# Fifteen questions about a nanobody interface

The target is UPF0102 protein SAMN05216323_106718 from Bacteroidota, or possibly one domain of it.

Target sequence: MDARFELGKVGEAKALEFLVANHFEILETNWLHGHKELDIVARKDGLIHVVEVKTRASAYHEEPKEAVNRRKQKNIVEAADAFIVKHKLLEEVQFDIVSIVIEPVTGKMELEYIPDAFYPGL

Starting nanobody, numbered sequentially rather than by an antibody scheme: QVQLQESGGGLVQAGGSLRLSCAASEHIDDSYTLGWFRQAPGKEREFVAAILLIVDATYYADSVKGRFTISRDNAKRTQYLQMSSLKPEDTAVYYCAAGARVSFPSRPESYDYWGQGTQVTVSS

In silico complex, binder last:
């Protein structure tokens, strides 16, 4: 099994654990719409949170903006619009990033939650 | 193809306890959501509880919070609903359900597999 595939699964589980611990209601995971994917969709405090999960197996961090390029952001926004329409949701949507760095020797994880990390384009 | 079978229903006095079990015909991996629903005569099927196996996150209907506990024993392919402080309004047929992914855990249409149901009757 691909090490990055296993790392991604661990990162998603950690992100879900964080969101649940912070009182988010998990609505959807790994939702596919065409070629576009939403990692996690959750609800909290009258908002729909579309959460992108980025996992790294090193001590090096990328800036949150660099971790989700503009093409990826556009795809996420388009998928979120489709999700909102499909489920007839009325809440405002916020796009967040959860960044996870895993120390390869110890397995220790550091999580950063970046709320409101990017906006839909005009 | 997953088949689910409930057991543990029956007659109990108000204030009593029951534990419902739901056996699966094969292993259910951690991508699944497990749920319990109930249906009283003349009513629509309503959400009771769910567990997201990937993180062991649990959700409960407001009417059962603090009284019911959903759990899973993966080694025996069984999920449970522990019911305590039972009330006559808990009387219903209880159904266990499994969905292959997390998708709106309180909605019955989000679940792919269903048991046949077990009757719970709470007498006053």
């Amino acid at each position: 099994m691909d090490a990055r595939f296993e790392l991604g699964k661990v990162g998603e589980a950690k992100a879900l654990e964080f969101l649940v611990a912070n009182h988010f209601e998990i609505l959807e995971t790994n939702w596919l719409h065409g070629h576009k994917e939403l990692d996690i969709v959750a609800r909290k405090d009258g908002l729909i949170h579309v959460v992108e999960v980025k996992t790294r197996a090193s001590a090096y961090h990328e800036e949150p903006k660099e971790a989700v390029n503009r093409r990826k952001q556009k795809n996420i926004v388009e998928a979120a619009d489709a999700f909102i329409v499909k489920h007839k949701l009325l809440e405002e949507v916020q796009f967040d990033i959860v960044s996870i760095v895993i120390e390869p020797v110890t397995g220790k994880m550091e999580l950063e939650y970046i709320p409101d990390a990017f906006y839909p384009g005009l | 193809q997953v088949q689910l079978q409930e057991s543990g229903g029956g007659l109990v006095q108000a204030g009593g306890s029951l534990r419902l079990s739901c056996a699966a015909s094969e292993h259910i991996d951690d991508s699944y959501t497990l749920g319990w629903f109930r249906q009283a005569p003349g009513k629509e099927r309503e959400f009771v509880a769910a567990i997201l196996l990937i993180v062991d996150a649990t959700y409960y209907a407001d009417s059962v919070k603090g009284r019911f506990t959903i759990s899973r024993d993966n080694a025996k392919r069984t999920q449970y609903l522990q019911m305590s402080s039972l009330k006559p309004e808990d009387t219903a047929v209880y159904y266990c359900a499994a969905g292959a992914r997390v998708s709106f855990p309180s909605r019955p249409e989000s679940y792919d597999y269903w048991g046949q149901g077990t009757q719970v009757t709470v007498s006053s």

Every structure and binding outcome here is a computer prediction, with nothing measured at the bench.

## 1. Ile54Val

Q: The binder's Ile54, in CDR2, packs against Ala13 and Leu16 on a target helix. Does Ile54Val hurt predicted binding?

A: Yes, predicted binding suffers, and the starting design remains the current lead. The mutant cannot be placed reliably on the target. Valine is one carbon shorter and may fall short of the helix.

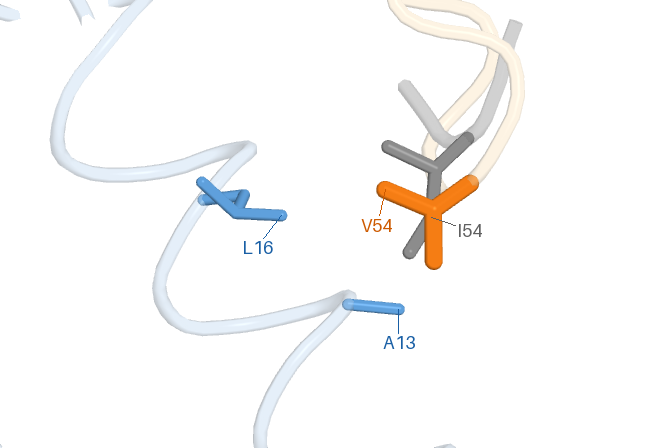
Ile54Val near target Ala13 and Leu16, with the old side chain gray, the new one orange and target residues blue. Here and below, any dashes link polar atoms that lie close in one sampled model; the text counts only contacts that most of the models share.

## 2. Arg101Ile and Ser103Gly

Q: In the binder's CDR3, Arg101 forms a salt bridge with target Glu28, and Ser103 hydrogen-bonds to the same glutamate. What's the verdict on Arg101Ile with Ser103Gly?

A: Unfavorable: much weaker predicted binding, with no dependable binding position. Neither new side chain can hydrogen-bond to Glu28, which may explain the loss, though their separate effects are unknown.

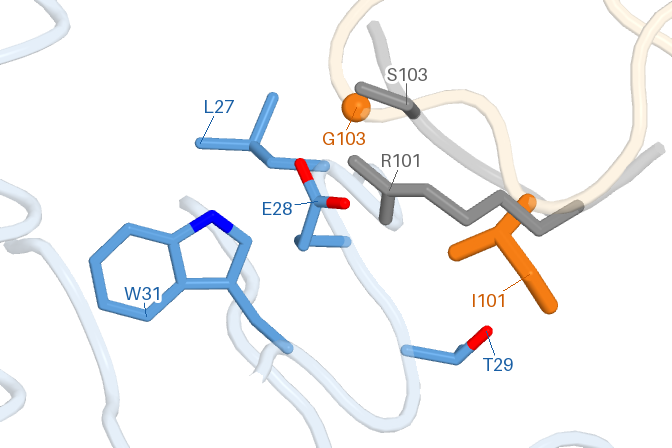
Arg101Ile and Ser103Gly overlaid on the earlier pose, with target Leu27, Glu28, Thr29 and Trp31.

## 3. Val102Leu and Ser103Gly

Q: The binder's Val102 packs against Thr29 on a target strand, and their backbones share a hydrogen bond. Combine Val102Leu with Ser103Gly, again changing a partner of target Glu28. Stronger or weaker?

A: Much weaker, by prediction, and the arrangement is again uncertain. Ser103Gly is a suspect in both double mutants, since glycine loses the hydroxyl and loosens the backbone, but it is never tested alone.

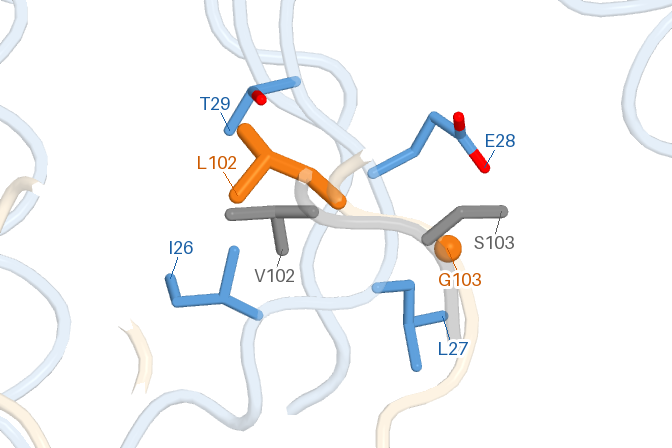
Val102Leu and Ser103Gly overlaid on the earlier pose, beside target Ile26 through Thr29.

## 4. Val102Ile

Q: Now take Val102Ile alone, at the same binder position against target Thr29. Does it cost any binding?

A: No, it is predicted to help greatly, and this mutant becomes the current lead. Ile102 keeps both the backbone bond and the packing with Thr29, so the contacts alone do not explain the gain. Isoleucine plausibly adds nonpolar surface while keeping valine's beta branch, a fork close to the backbone that favors strand geometry.

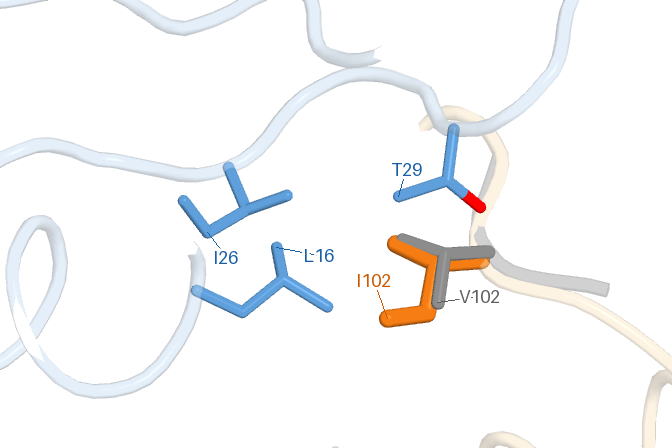
Val102Ile with target Leu16, Ile26 and Thr29.

## 5. Arg101Gly and Ser106Arg

Q: In the current lead, Arg101 pairs with target Glu28 and hydrogen-bonds to the Thr29 backbone. Ser106, also in CDR3, has no lasting target contact. How should we judge Arg101Gly with Ser106Arg?

A: Favorably: predicted binding is stronger, and both replacements are carried forward. Gly101 makes no persistent contact, while Arg106 forms a salt bridge with target Glu25. The new charge pair may compensate for the old one, and Arg101 is evidently dispensable in this setting.

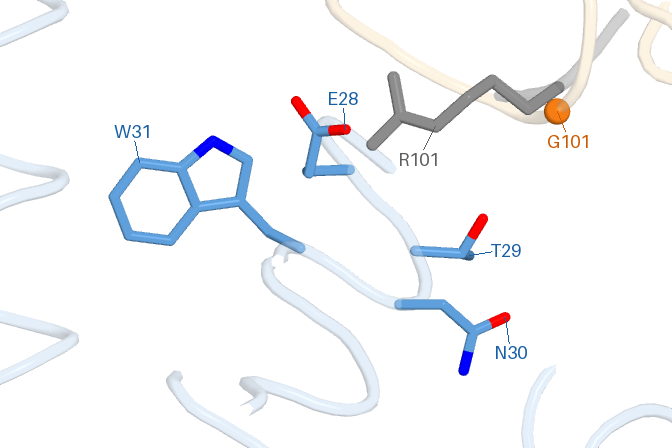
Arg101Gly with target Glu28, Thr29, Asn30 and Trp31.

## 6. Leu52Ile and Phe104Leu

Q: Leu52 in CDR2 rests on target Ile26. Phe104 in CDR3 makes a backbone hydrogen bond with target Leu27 and packs against Leu27, Phe83, His87 and Leu89. With Leu52Ile and Phe104Leu, is binding stronger or weaker?

A: Weaker in the prediction, so the current lead stands. Ile52 only grazes Ile26, and Leu104 keeps the backbone bond but packs against His87 alone. Elsewhere, the binder's Val55 gains target Val20, its Arg107 gains packing and a hydrogen bond to the His87 backbone, and its Ile54 loses Leu16. Thinner packing at either replaced position could be responsible.

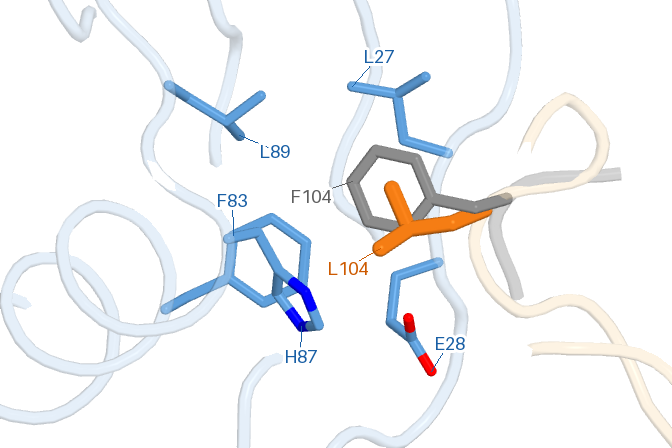
Phe104Leu with target Leu27, Glu28, Phe83, His87 and Leu89.

## 7. Tyr59Asn

Q: The binder's Tyr59, in CDR2, lies against target Glu25 and hydrogen-bonds to the backbone of Ile26. Would Tyr59Asn harm binding?

A: Yes, predicted binding suffers badly, and no trustworthy complex emerges. Asparagine can form hydrogen bonds too, but probably lacks the reach and flat surface that let tyrosine do both jobs.

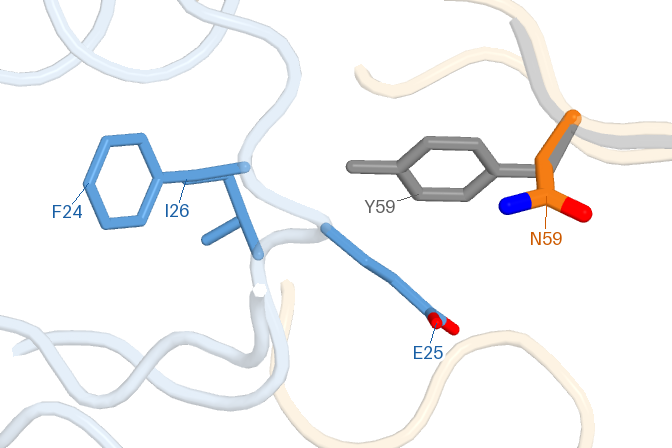
Tyr59Asn overlaid on the earlier pose, with target Phe24, Glu25 and Ile26.

## 8. Arg106Ser

Q: The binder's Arg106 forms a salt bridge with target Glu25. What's the verdict on Arg106Ser, which restores the original residue while keeping Gly101?

A: Unfavorable: predicted binding weakens, so arginine stays. Ser106 makes no sustained contact with the target. This single replacement shows that Arg106 contributes in its own right, most likely by carrying a positive charge out to Glu25.

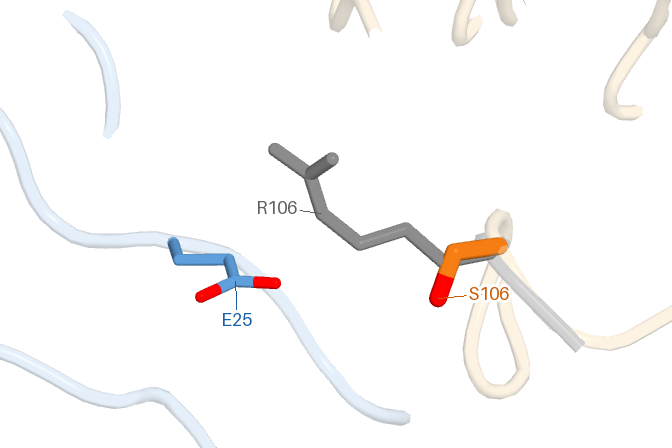
Arg106Ser with target Glu25.

## 9. Phe104Met and Pro105Ala

Q: The binder's Phe104 sits against target Leu27, Phe83, His87 and Leu89, while its neighbor Pro105 just brushes Ile26 and Leu27. Which word fits Phe104Met with Pro105Ala: stronger or weaker?

A: Stronger, as modelled, and this becomes the current lead. Met104 keeps the Leu27 backbone bond and packs against Leu27 and His87, while Ala105 has no regular contact. As in mutant 6, binder Val55 gains Val20, Arg107 gains its His87 contacts and Ile54 loses its packing on Leu16, so those shifts alone cannot explain the improvement. Methionine retains the Leu27 packing that leucine lost, and removing proline may let the loop settle, but neither replacement can take sole credit.

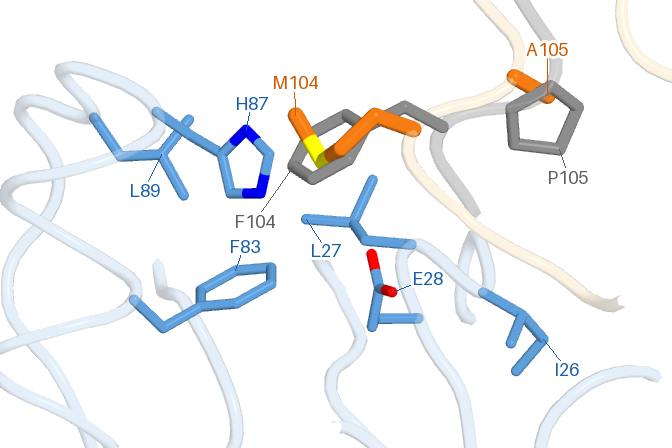
Phe104Met and Pro105Ala with target Ile26, Leu27, Glu28, Phe83, His87 and Leu89.

## 10. Ile102Gln and Ser103Thr

Q: In the current lead, Ile102 packs against target Ile26 and Thr29 and keeps its backbone bond to Thr29. Ser103 hydrogen-bonds to target Glu28. Do Ile102Gln and Ser103Thr hurt?

A: Yes, the predicted loss is large. Gln102 retains only the Thr29 packing, and Thr103 merely skims Leu27 and Glu28. The binder's Met104 gains target Phe83, but its Arg106 ends up near the like-charged target Arg43. With both hydrogen bonds gone, the loop seems to have slipped along the strand.

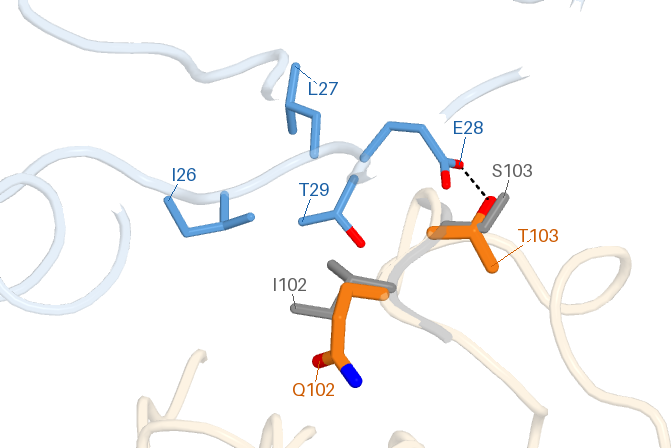
Ile102Gln and Ser103Thr beside target Ile26 through Thr29.

## 11. Leu52Tyr and Arg106Lys

Q: Binder Leu52 packs against target Ile26, and binder Arg106 both lies along Glu25 and pairs with its charge. What should we make of Leu52Tyr with Arg106Lys?

A: It is unfavorable, with much weaker predicted binding. Yet Tyr52 keeps the Ile26 packing and adds a hydrogen bond to that residue's backbone, Lys106 keeps the salt bridge, and binder Tyr59 gains a bond to the target's Phe24 backbone. Packing between position 106 and Glu25 is lost, but the contacts do not account for so large a drop.

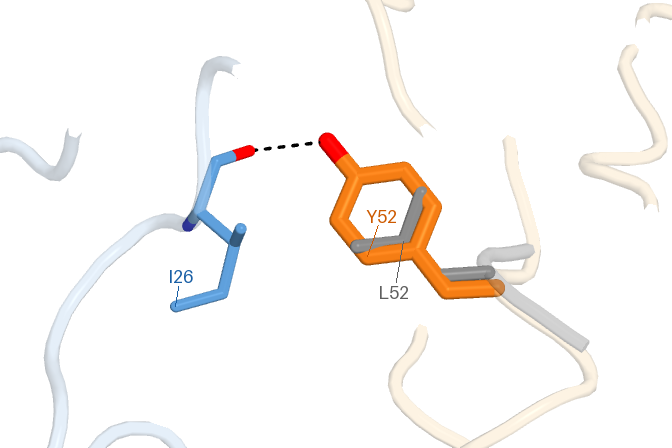
Leu52Tyr with target Ile26.

## 12. Ile102Gln and Arg107Trp

Q: Ile102 holds target Ile26 and Thr29. Arg107, also in CDR3, packs against target His87 and hydrogen-bonds to its backbone. Is the Ile102Gln, Arg107Trp mutant stronger or weaker?

A: Far weaker, the prediction says. Gln102 only grazes the strand from Ile26 to Thr29, and Trp107 hardly meets His87. Binder Met104 again gains Phe83, and Arg106 again approaches target Arg43. That repeated shift suggests polar glutamine unsettles the loop, although losing Arg107 may add to the damage.

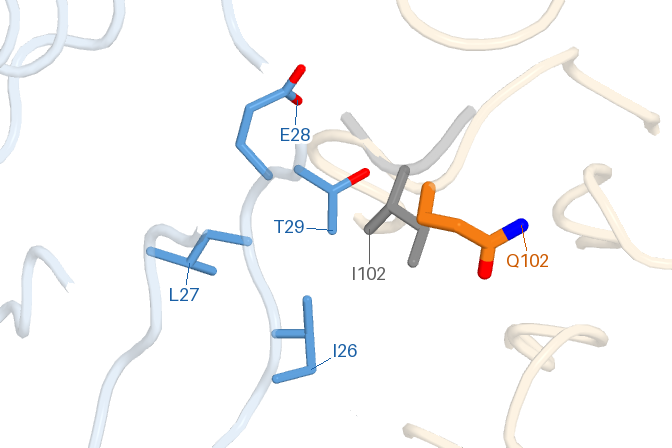
Ile102Gln beside target Ile26 through Thr29.

## 13. Ile54Met and Ile102Phe

Q: Binder Ile54 now makes only glancing contact with target Leu16, while Ile102 packs against Ile26 and Thr29. Do Ile54Met and Ile102Phe set binding back?

A: Yes, predicted binding falls sharply. Met54 reaches target Ala13. Phe102 keeps the Ile26 packing and the Thr29 backbone bond, but no longer packs against Thr29. A ring may fit this spot less well than a compact branched chain, though Met54 could share the blame.

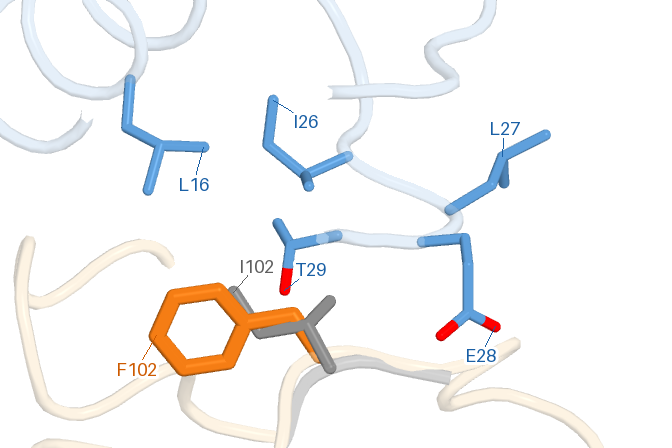
Ile102Phe with target Leu16 and Ile26 through Thr29.

## 14. Tyr59Trp and Ile102Phe

Q: Binder Tyr59 contacts target Glu25 and the Ile26 backbone, and Ile102 contacts Ile26 and Thr29. What's the verdict on Tyr59Trp with Ile102Phe?

A: Unfavorable: much weaker predicted binding, and the model cannot settle on a placement. Tryptophan lacks tyrosine's hydroxyl, and both replacements add bulk along the same strand, so either could disturb the fit.

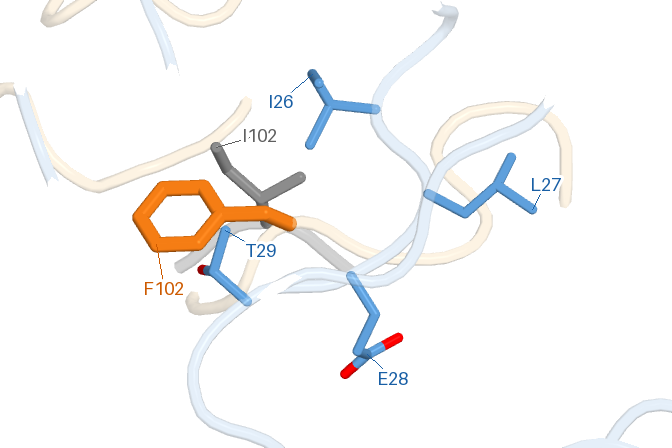
Ile102Phe overlaid on the earlier pose, beside target Ile26 through Thr29.

## 15. Val55Arg and Ser103Thr

Q: Val55 in CDR2 packs against Leu16 and Val20 on the target helix, and Ser103 bonds to target Glu28. With Val55Arg and Ser103Thr, stronger or weaker?

A: Much weaker by prediction, with no reliable structure for the complex. Arginine brings a long, charged chain to a nonpolar patch, and threonine's extra methyl may hinder the bond to Glu28. Either could explain the result.

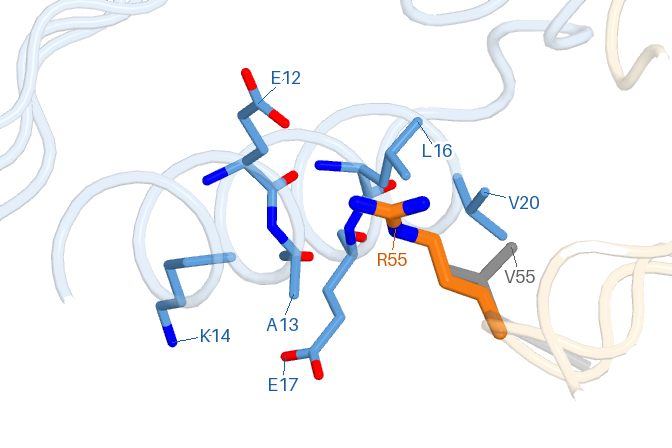
Val55Arg overlaid on the earlier pose, with target Glu12, Ala13, Lys14, Leu16, Glu17 and Val20.

## What the target wants

The best design is mutant 9, which carries Arg101Gly, Val102Ile, Phe104Met, Pro105Ala and Ser106Arg. Its interface is confidently modelled, and its predicted binding is far stronger than that of the starting nanobody.

Final sequence: QVQLQESGGGLVQAGGSLRLSCAASEHIDDSYTLGWFRQAPGKEREFVAAILLIVDATYYADSVKGRFTISRDNAKRTQYLQMSSLKPEDTAVYYCAAGAGISMARRPESYDYWGQGTQVTVSS

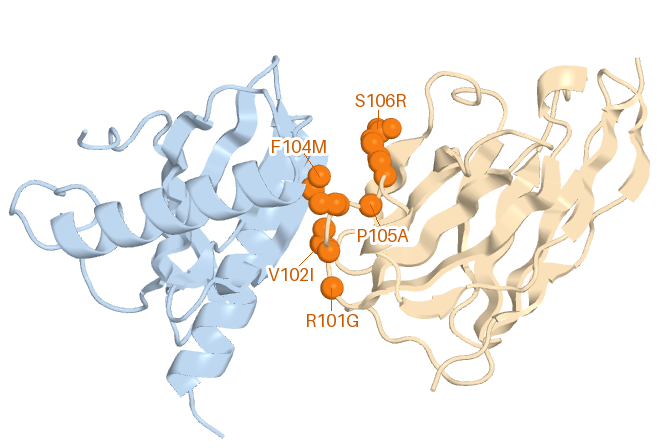
The final complex, with the target pale blue, the binder pale orange and side chains that differ from the start as orange spheres.

The predictions favor a binder that follows the target strand from Glu25 to Thr29. In CDR3, Ile102 and Met104 make backbone hydrogen bonds to Thr29 and Leu27. Position 102 does best with beta-branched, nonpolar isoleucine, and 104 accepts flexible methionine against Leu27 and His87, at least alongside Ala105. The polar contacts come from a small hydroxyl, Ser103, for target Glu28, and from long cationic side chains, Arg106 for Glu25 and Arg107 for the His87 backbone.

In CDR2, the predictions favor Tyr59 against target Glu25 and the Ile26 backbone, with modest nonpolar side chains nearby: Leu52 on Ile26, Val55 on Leu16 and Val20, and Ala57 on Val20.

Single replacements argue against shortening the binder's Ile54, Tyr59 or Arg106. Paired replacements give less certain warnings against leucine, glutamine or phenylalanine at 102, glycine or threonine at 103, tryptophan at 59 or 107, arginine at 55, and swapping out Leu52. Extra hydrogen bonds do not guarantee a better prediction, and the favored designs all preserve the backbone pairing with the target strand.